Nanobody edits against a carbonic anhydrase

Target, carbonic anhydrase from the Parcubacteria group: MAHHCSTLVLHCIDFRFGKTIKEYLEGKGLLGDADIVAVAGGAKNIADPKFPSDTEFLLRQIDTSKQLHDIHHVVLMNHTDCGAYGGRAAFPDAAAERARLCADLRKAALVIQTYNPRLEVSLSLAVIDGETVRIEEIE

Starting nanobody binder (both chains numbered sequentially, not by an antibody scheme): QVQLVETGGGLVQPGGSLRLSCTASGFIDGILYETWYRQAPGKQRELVAVILTRNGNANYTDSVRGRFTISRDNTKNMVYLQMNSLKPEDTAVYYCNVFPPSSWGQGTQVTVSS

Nothing here is measured; every structure and every effect on binding is predicted.

Mutant 1. A58L enlarges the binder's Ala58, a CDR2 residue that only grazes target Thr114. With A58L in place, predicted binding is weaker than for the template, which is still the starting sequence. The mutant has no reliable pose, so contacts offer no explanation. The edit is dropped.

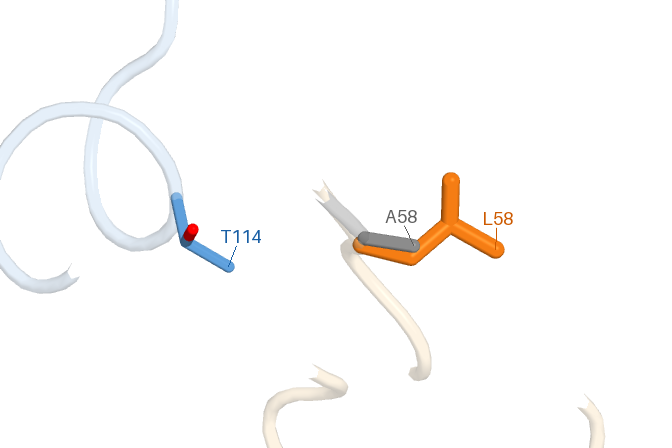
A58L beside target Thr114, with the old side chain gray, the new one orange and target residues blue. Dashes in these pictures mark polar contacts in a single prediction; only those that persist from model to model count as bonds in the text.

Mutant 2. S102D adds a negative charge in CDR3, where the binder's Ser102 makes no lasting target contact. Judged against the template, the modelled hold on the target is looser. Again no dependable pose emerges. Repulsion from nearby target Asp48 is possible, but only a guess. Ser102 stays.

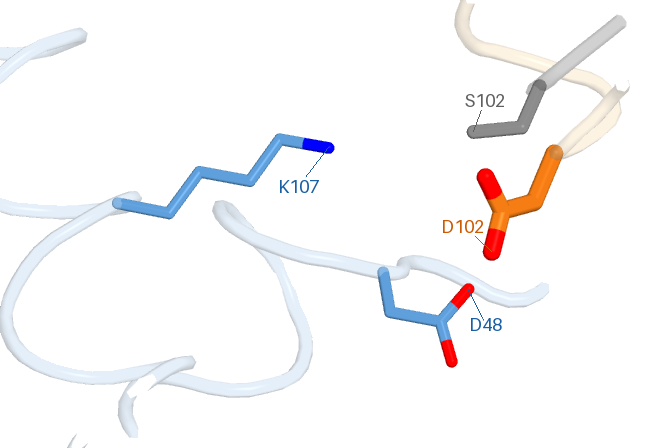
S102D with target Asp48 and Lys107.

Mutant 3. P101Y replaces a CDR3 proline that rests on target Pro52. The binding prediction comes back greatly improved, and this mutant becomes the template. Tyr101 itself holds no steady contact, but the interface rearranges. Binder Val50 gains target Leu110, and binder Leu52 and Asn59 gain target Thr114. Binder Tyr33 loses its packing on Thr114, and both it and binder Asn57 lose hydrogen bonds to the target backbone. The benefit seems indirect, perhaps because removing a rigid proline lets the loop settle differently.

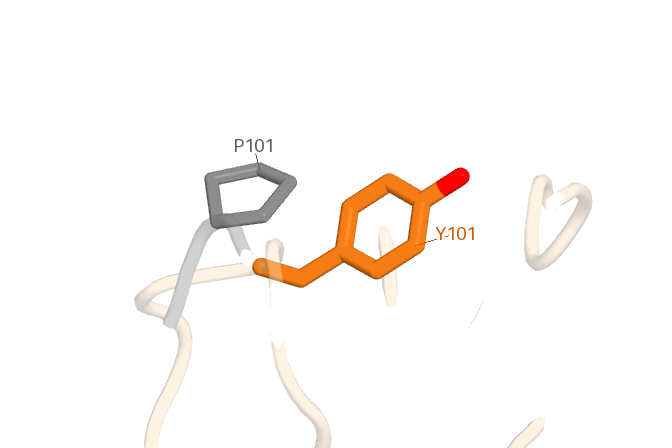
P101Y, with the old binder laid onto the new pose and no target residue near enough to draw.

Mutant 4. L52S shrinks the binder's Leu52, which lies in CDR2 against target Thr114 and Tyr115. The predicted outcome is a large loss of affinity. Ser52 keeps only Tyr115, and binder Val50 leaves target Leu110. Binder Leu32, Asn55 and Asn57 gain hydrogen bonds to Thr114 or Tyr115, but these apparently cannot replace the leucine's nonpolar packing. Leu52 stays.

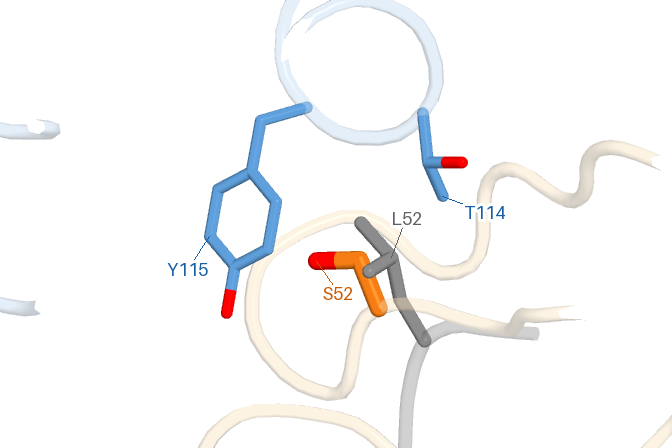
L52S with target Thr114 and Tyr115.

Mutant 5. F99Q changes the binder's Phe99, a CDR3 ring lying on target Pro49, Pro52 and Thr55. In this binder, F99Q is predicted to boost binding, and it joins the template. Gln99 packs against target Pro49 and Lys107. Binder Leu32 takes over Pro52 and Thr55, and binder Tyr33 gains a hydrogen bond to the backbone of target Ile46. A slimmer, polar side chain probably suits the lysine's surroundings while letting CDR1 sit closer.

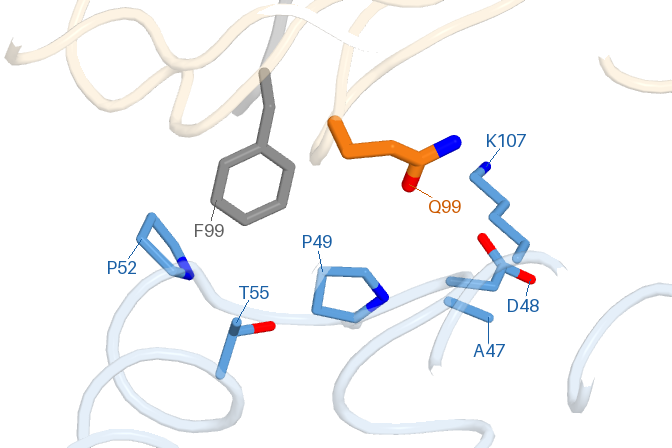
F99Q with target Pro49, Pro52, Thr55 and Lys107.

Mutant 6. L52Y puts an aromatic ring where the binder's Leu52 meets target Thr114 and Tyr115. With L52Y in place, computed binding is far weaker than for the template. Tyr52 keeps Tyr115 and reaches target Leu59, but gives up Thr114, which binder Asn57 now engages. Extra bulk seems no substitute for the leucine's fit, and the edit is discarded.

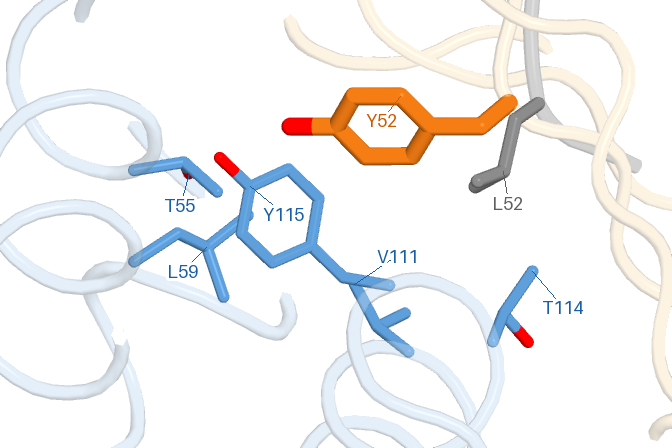
L52Y with target Leu59, Thr114 and Tyr115.

Mutant 7. Y33E alters the binder's Tyr33 in CDR1, which hydrogen-bonds to the backbone of target Ile46 and Ala47 and packs against target Lys107 and Val111. Next to the template, the mutant's predicted hold is much looser. No trustworthy pose is found. Glutamate likely lacks the ring's reach and packing surface, and its charge would be a poor donor-free partner for that backbone. Tyr33 stays.

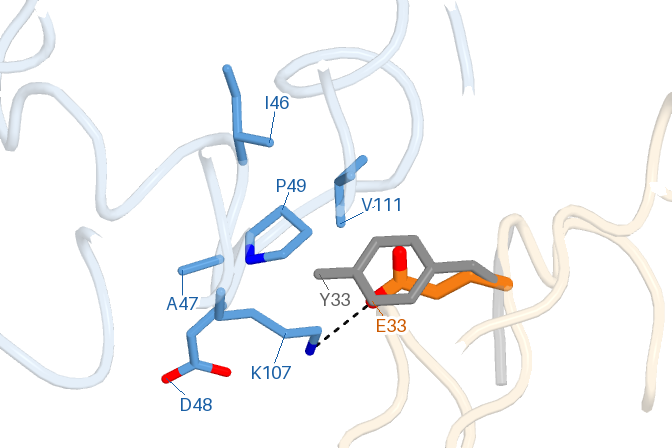
Y33E with target Ile46, Ala47, Lys107 and Val111.

Mutant 8. Q99Y puts a ring in place of the binder's Gln99, which touches target Pro49 and Lys107. The binding prediction is sharply weakened relative to the template. The complex cannot be modelled with confidence, so crowding is only a suspicion, though it agrees with glutamine outperforming phenylalanine here. The edit is dropped.

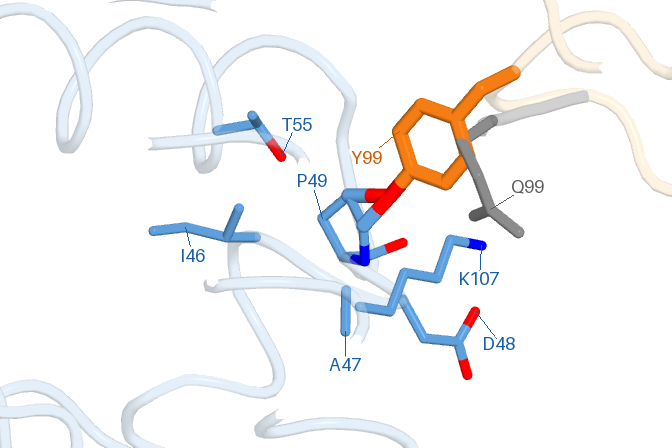
Q99Y with target Pro49, Thr55 and Lys107.

Mutant 9. Q99I offers a branched, nonpolar side chain to the same target pair, Pro49 and Lys107. The expected outcome is a loss of affinity. Ile99 touches both residues just as Gln99 does, so contacts do not explain the difference. Glutamine's flexibility or polar tip may matter, and it is retained.

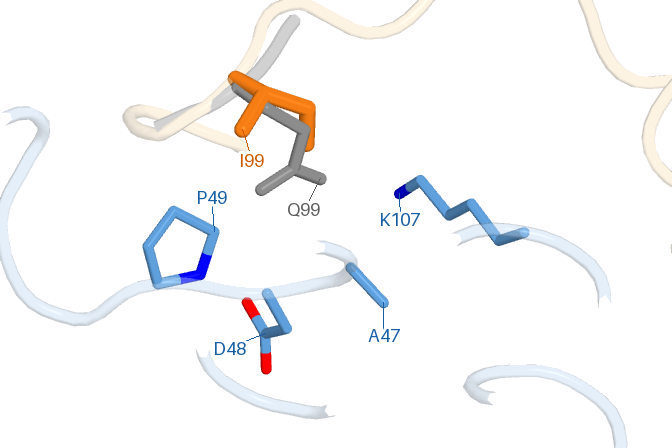
Q99I with target Pro49 and Lys107.

Mutant 10. Y33I removes the ring and hydroxyl with which binder Tyr33 engages target Ile46, Ala47, Lys107 and Val111. In this binder, Y33I greatly reduces predicted binding. Ile33 retains only Val111, while binder Asn57 gains a hydrogen bond to the backbone of target Thr114. Hydrophobicity alone seems insufficient at a position that must span helix and backbone contacts. The template stands.

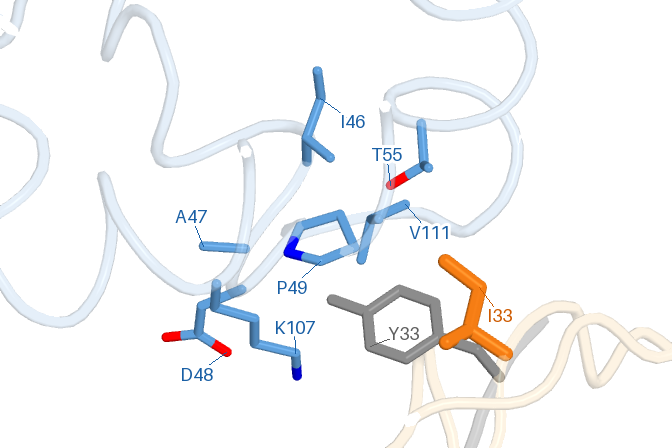
Y33I with target Ile46, Ala47, Lys107 and Val111.

Mutant 11. L52R, Q99M, P100V and Y101F come together. In the template, binder Leu52 touches target Thr114 and Tyr115, Gln99 touches target Pro49 and Lys107, Pro100 touches target Pro49 and Pro52, and Tyr101 brushes Pro52. With all four edits in place, predicted binding is weaker. Arg52 keeps only Tyr115, Met99 shifts to Pro52 and Thr55 of the target, Val100 keeps the proline's partners, and Phe101 has no stable contact. Binder Leu32 also leaves target Pro52. No single edit can be blamed, and none is kept.

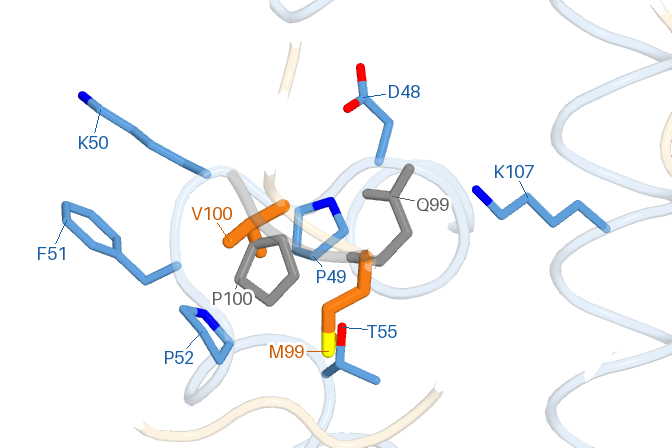
Q99M and P100V with target Pro49, Pro52, Thr55 and Lys107.

Mutant 12. L52V shortens the binder's Leu52 by one carbon at target Thr114 and Tyr115. Judged against the template, the computed hold is far looser. Val52 keeps both partners and binder Asn57 gains Thr114, but distant contacts lapse: binder Leu32 with target Pro52, binder Tyr33 with target Ala47, and binder Gln99 with target Lys107. Position 52 may therefore set how the whole binder sits. Leucine stays.

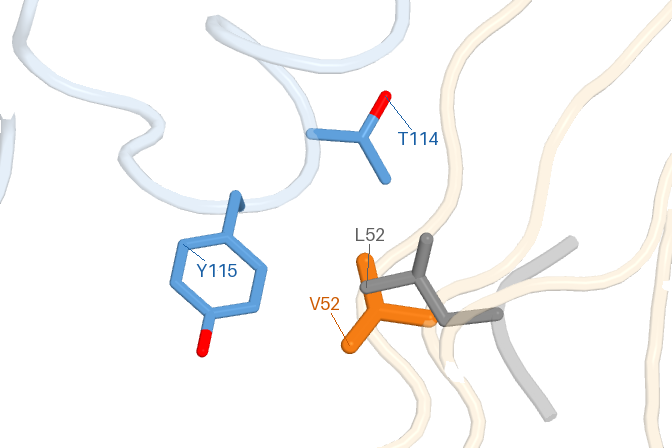
L52V with target Thr114 and Tyr115.

Mutant 13. L52S recurs, now alongside Gln99, again replacing the binder leucine on target Thr114 and Tyr115. The binding prediction is much weakened relative to the template. Ser52 packs against Tyr115 and hydrogen-bonds to it, but loses Thr114. Binder Asn59 also loses Thr114, and binder Gln99 loses target Lys107. Once more, added hydrogen bonds appear not to repay lost packing, and the edit is dropped.

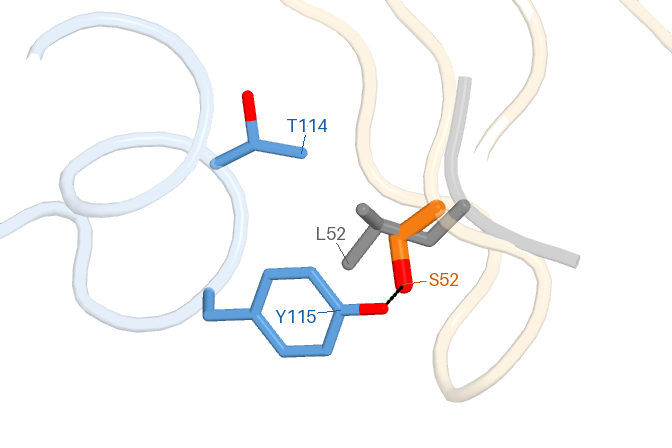
L52S in the Gln99 background, with target Thr114 and Tyr115.

Mutant 14. L52I keeps the size of binder Leu52 but moves its branch point, still facing target Thr114 and Tyr115. The predicted outcome is a steep loss of affinity. Ile52 touches both, yet, as with valine, binder Leu32 loses target Pro52 and binder Gln99 loses target Lys107. Shape, rather than volume alone, seems to matter, with branching next to the backbone fitting poorly. The template is unchanged.

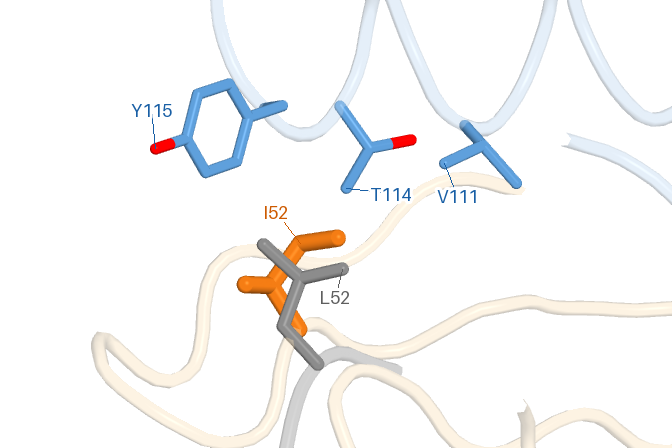
L52I with target Val111, Thr114 and Tyr115.

Mutant 15. Y33F, V50I, L52F and Y101R are combined. Beforehand, binder Tyr33 engages target Ile46, Ala47, Lys107 and Val111, Val50 touches target Leu110, Leu52 touches target Thr114 and Tyr115, and Tyr101 skims target Pro52. In this binder, the set is predicted to reduce binding greatly. Phe33 preserves the packing but, lacking a hydroxyl, loses both hydrogen bonds. Ile50 keeps Leu110, Phe52 trades Tyr115 for target Leu59 and Val111, and Arg101 finds no steady partner. Binder Tyr37 leaves Lys107. Positions 33 and 52 are plausible causes, though neither is isolated. All four edits are discarded.

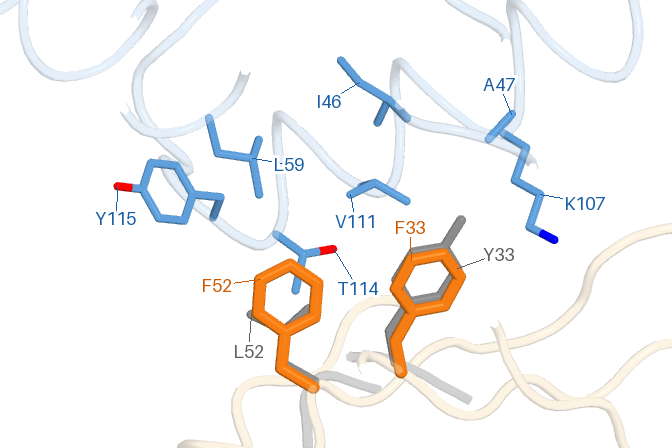
Y33F and L52F with target Ile46, Ala47, Leu59, Val111, Thr114 and Tyr115.

Mutant 16. R54G, Q99F, Y101P and S102D are made together. Binder Arg54 lies on target Tyr115, Gln99 touches target Pro49 and Lys107, Tyr101 grazes target Pro52, and Ser102 has no regular partner. With these edits in place, modelled binding is far weaker than for the template. There is no reliable pose to inspect. The set undoes both accepted edits and repeats the unfavorable S102D, so it says little about R54G. The template stands.

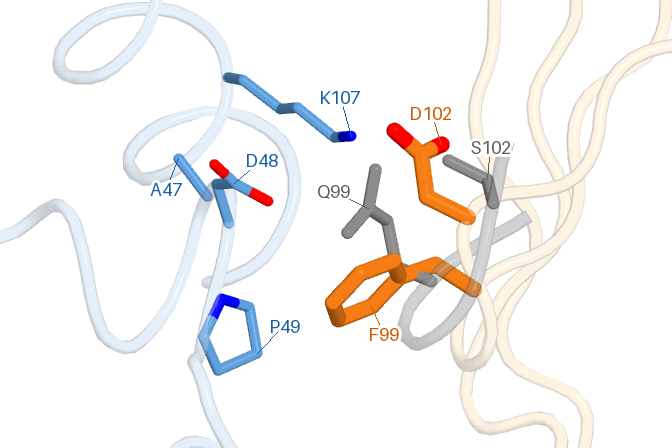
Q99F and S102D with target Asp48, Pro49 and Lys107.

Mutant 17. L32I rebranches the binder's Leu32, a CDR1 residue against target Pro52, Thr55 and Glu56. Judged against the template, the predicted hold is firmer, and the edit is carried forward. Ile32 keeps all three partners. Binder Asn57 gains a hydrogen bond to the backbone of target Thr114, while binder Tyr37 loses its packing on target Lys107. That bond also appears in weaker mutants, so the contacts leave the gain unexplained; isoleucine may simply fit this helix face better.

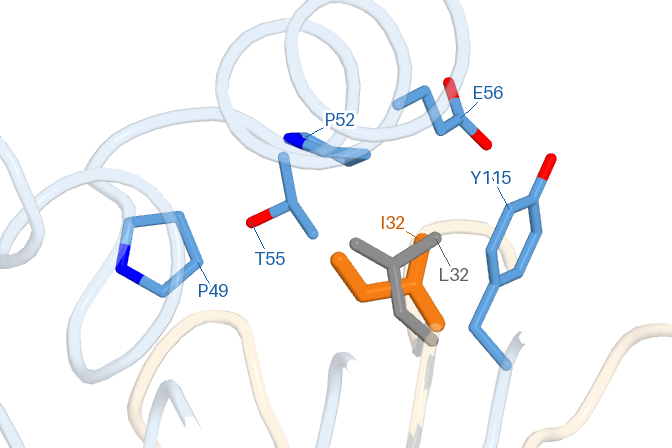
L32I with target Pro52, Thr55 and Glu56.

Mutant 18. I28L, R54G, A58S and P100A come together. Binder Ile28 has no steady contact, Arg54 by now only brushes target Tyr115, Ala58 grazes target Thr114, and Pro100 packs against target Phe51 and Pro52. The binding prediction is improved relative to the template, and all four edits are kept. Leu28 and Gly54 hold no steady contacts, Ser58 still grazes Thr114, and Ala100 sits on target Asp48 and Pro49. Binder Gln99 gains packing on target Pro52, a hydrogen bond to target Thr55, and another from its own backbone to target Lys107, while binder Ile32 leaves Pro52. Removing the proline may free CDR3 to reseat, but no edit can be credited alone.

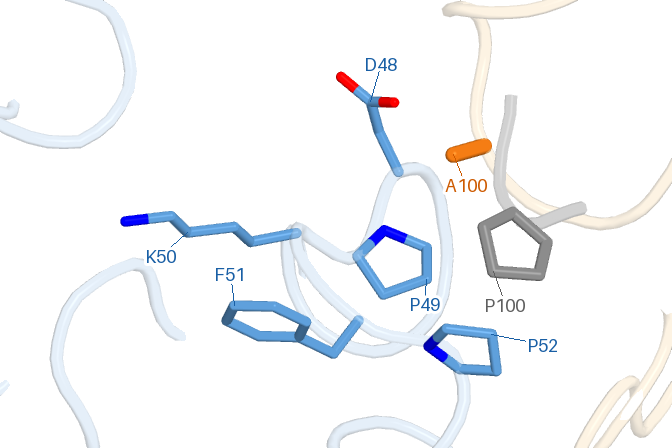
P100A with target Asp48, Pro49, Phe51 and Pro52.

Mutant 18 is the best design overall. It carries I28L, L32I, R54G, A58S, F99Q, P100A and P101Y, has a confidently modelled interface, and is predicted to bind far better than the start.

Final sequence: QVQLVETGGGLVQPGGSLRLSCTASGFLDGIIYETWYRQAPGKQRELVAVILTGNGNSNYTDSVRGRFTISRDNTKNMVYLQMNSLKPEDTAVYYCNVQAYSSWGQGTQVTVSS

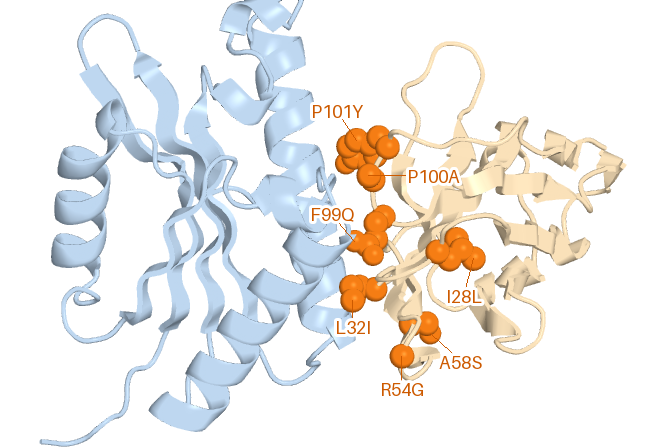
The final complex, with the target pale blue, the binder pale orange and side chains that differ from the start as orange spheres.

On the target helix running from Arg100 to Tyr115, the predictions favor well-shaped nonpolar packing. Binder position 52 needs leucine against Thr114 and Tyr115; serine, valine, isoleucine and tyrosine all fare much worse. Binder Leu47, Val50 and Asn59 cover target Leu110, and binder Tyr37 hydrogen-bonds to target Lys107, though none of these is tested alone. Binder position 33 favors tyrosine, whose ring packs on target Lys107 and Val111 while its hydroxyl reaches the backbone of Ile46 and Ala47. At binder position 32, beside target Glu56, isoleucine is preferred to leucine.

Around the target's Asp48–Pro49 loop, the predictions favor a CDR3 with polar groups and without its prolines. Glutamine at binder position 99 outperforms phenylalanine, tyrosine and isoleucine. Binder Ala100, tested only in combination, rests on the loop. Binder Tyr101, at first without a partner, ends up packing on target Asp48, Arg100, Asp104 and Lys107 and hydrogen-bonding to both aspartates. The predictions argue against leucine at binder position 58, aspartate at 102, and giving up the fit of Leu52 or Tyr33 for hydrogen bonds elsewhere.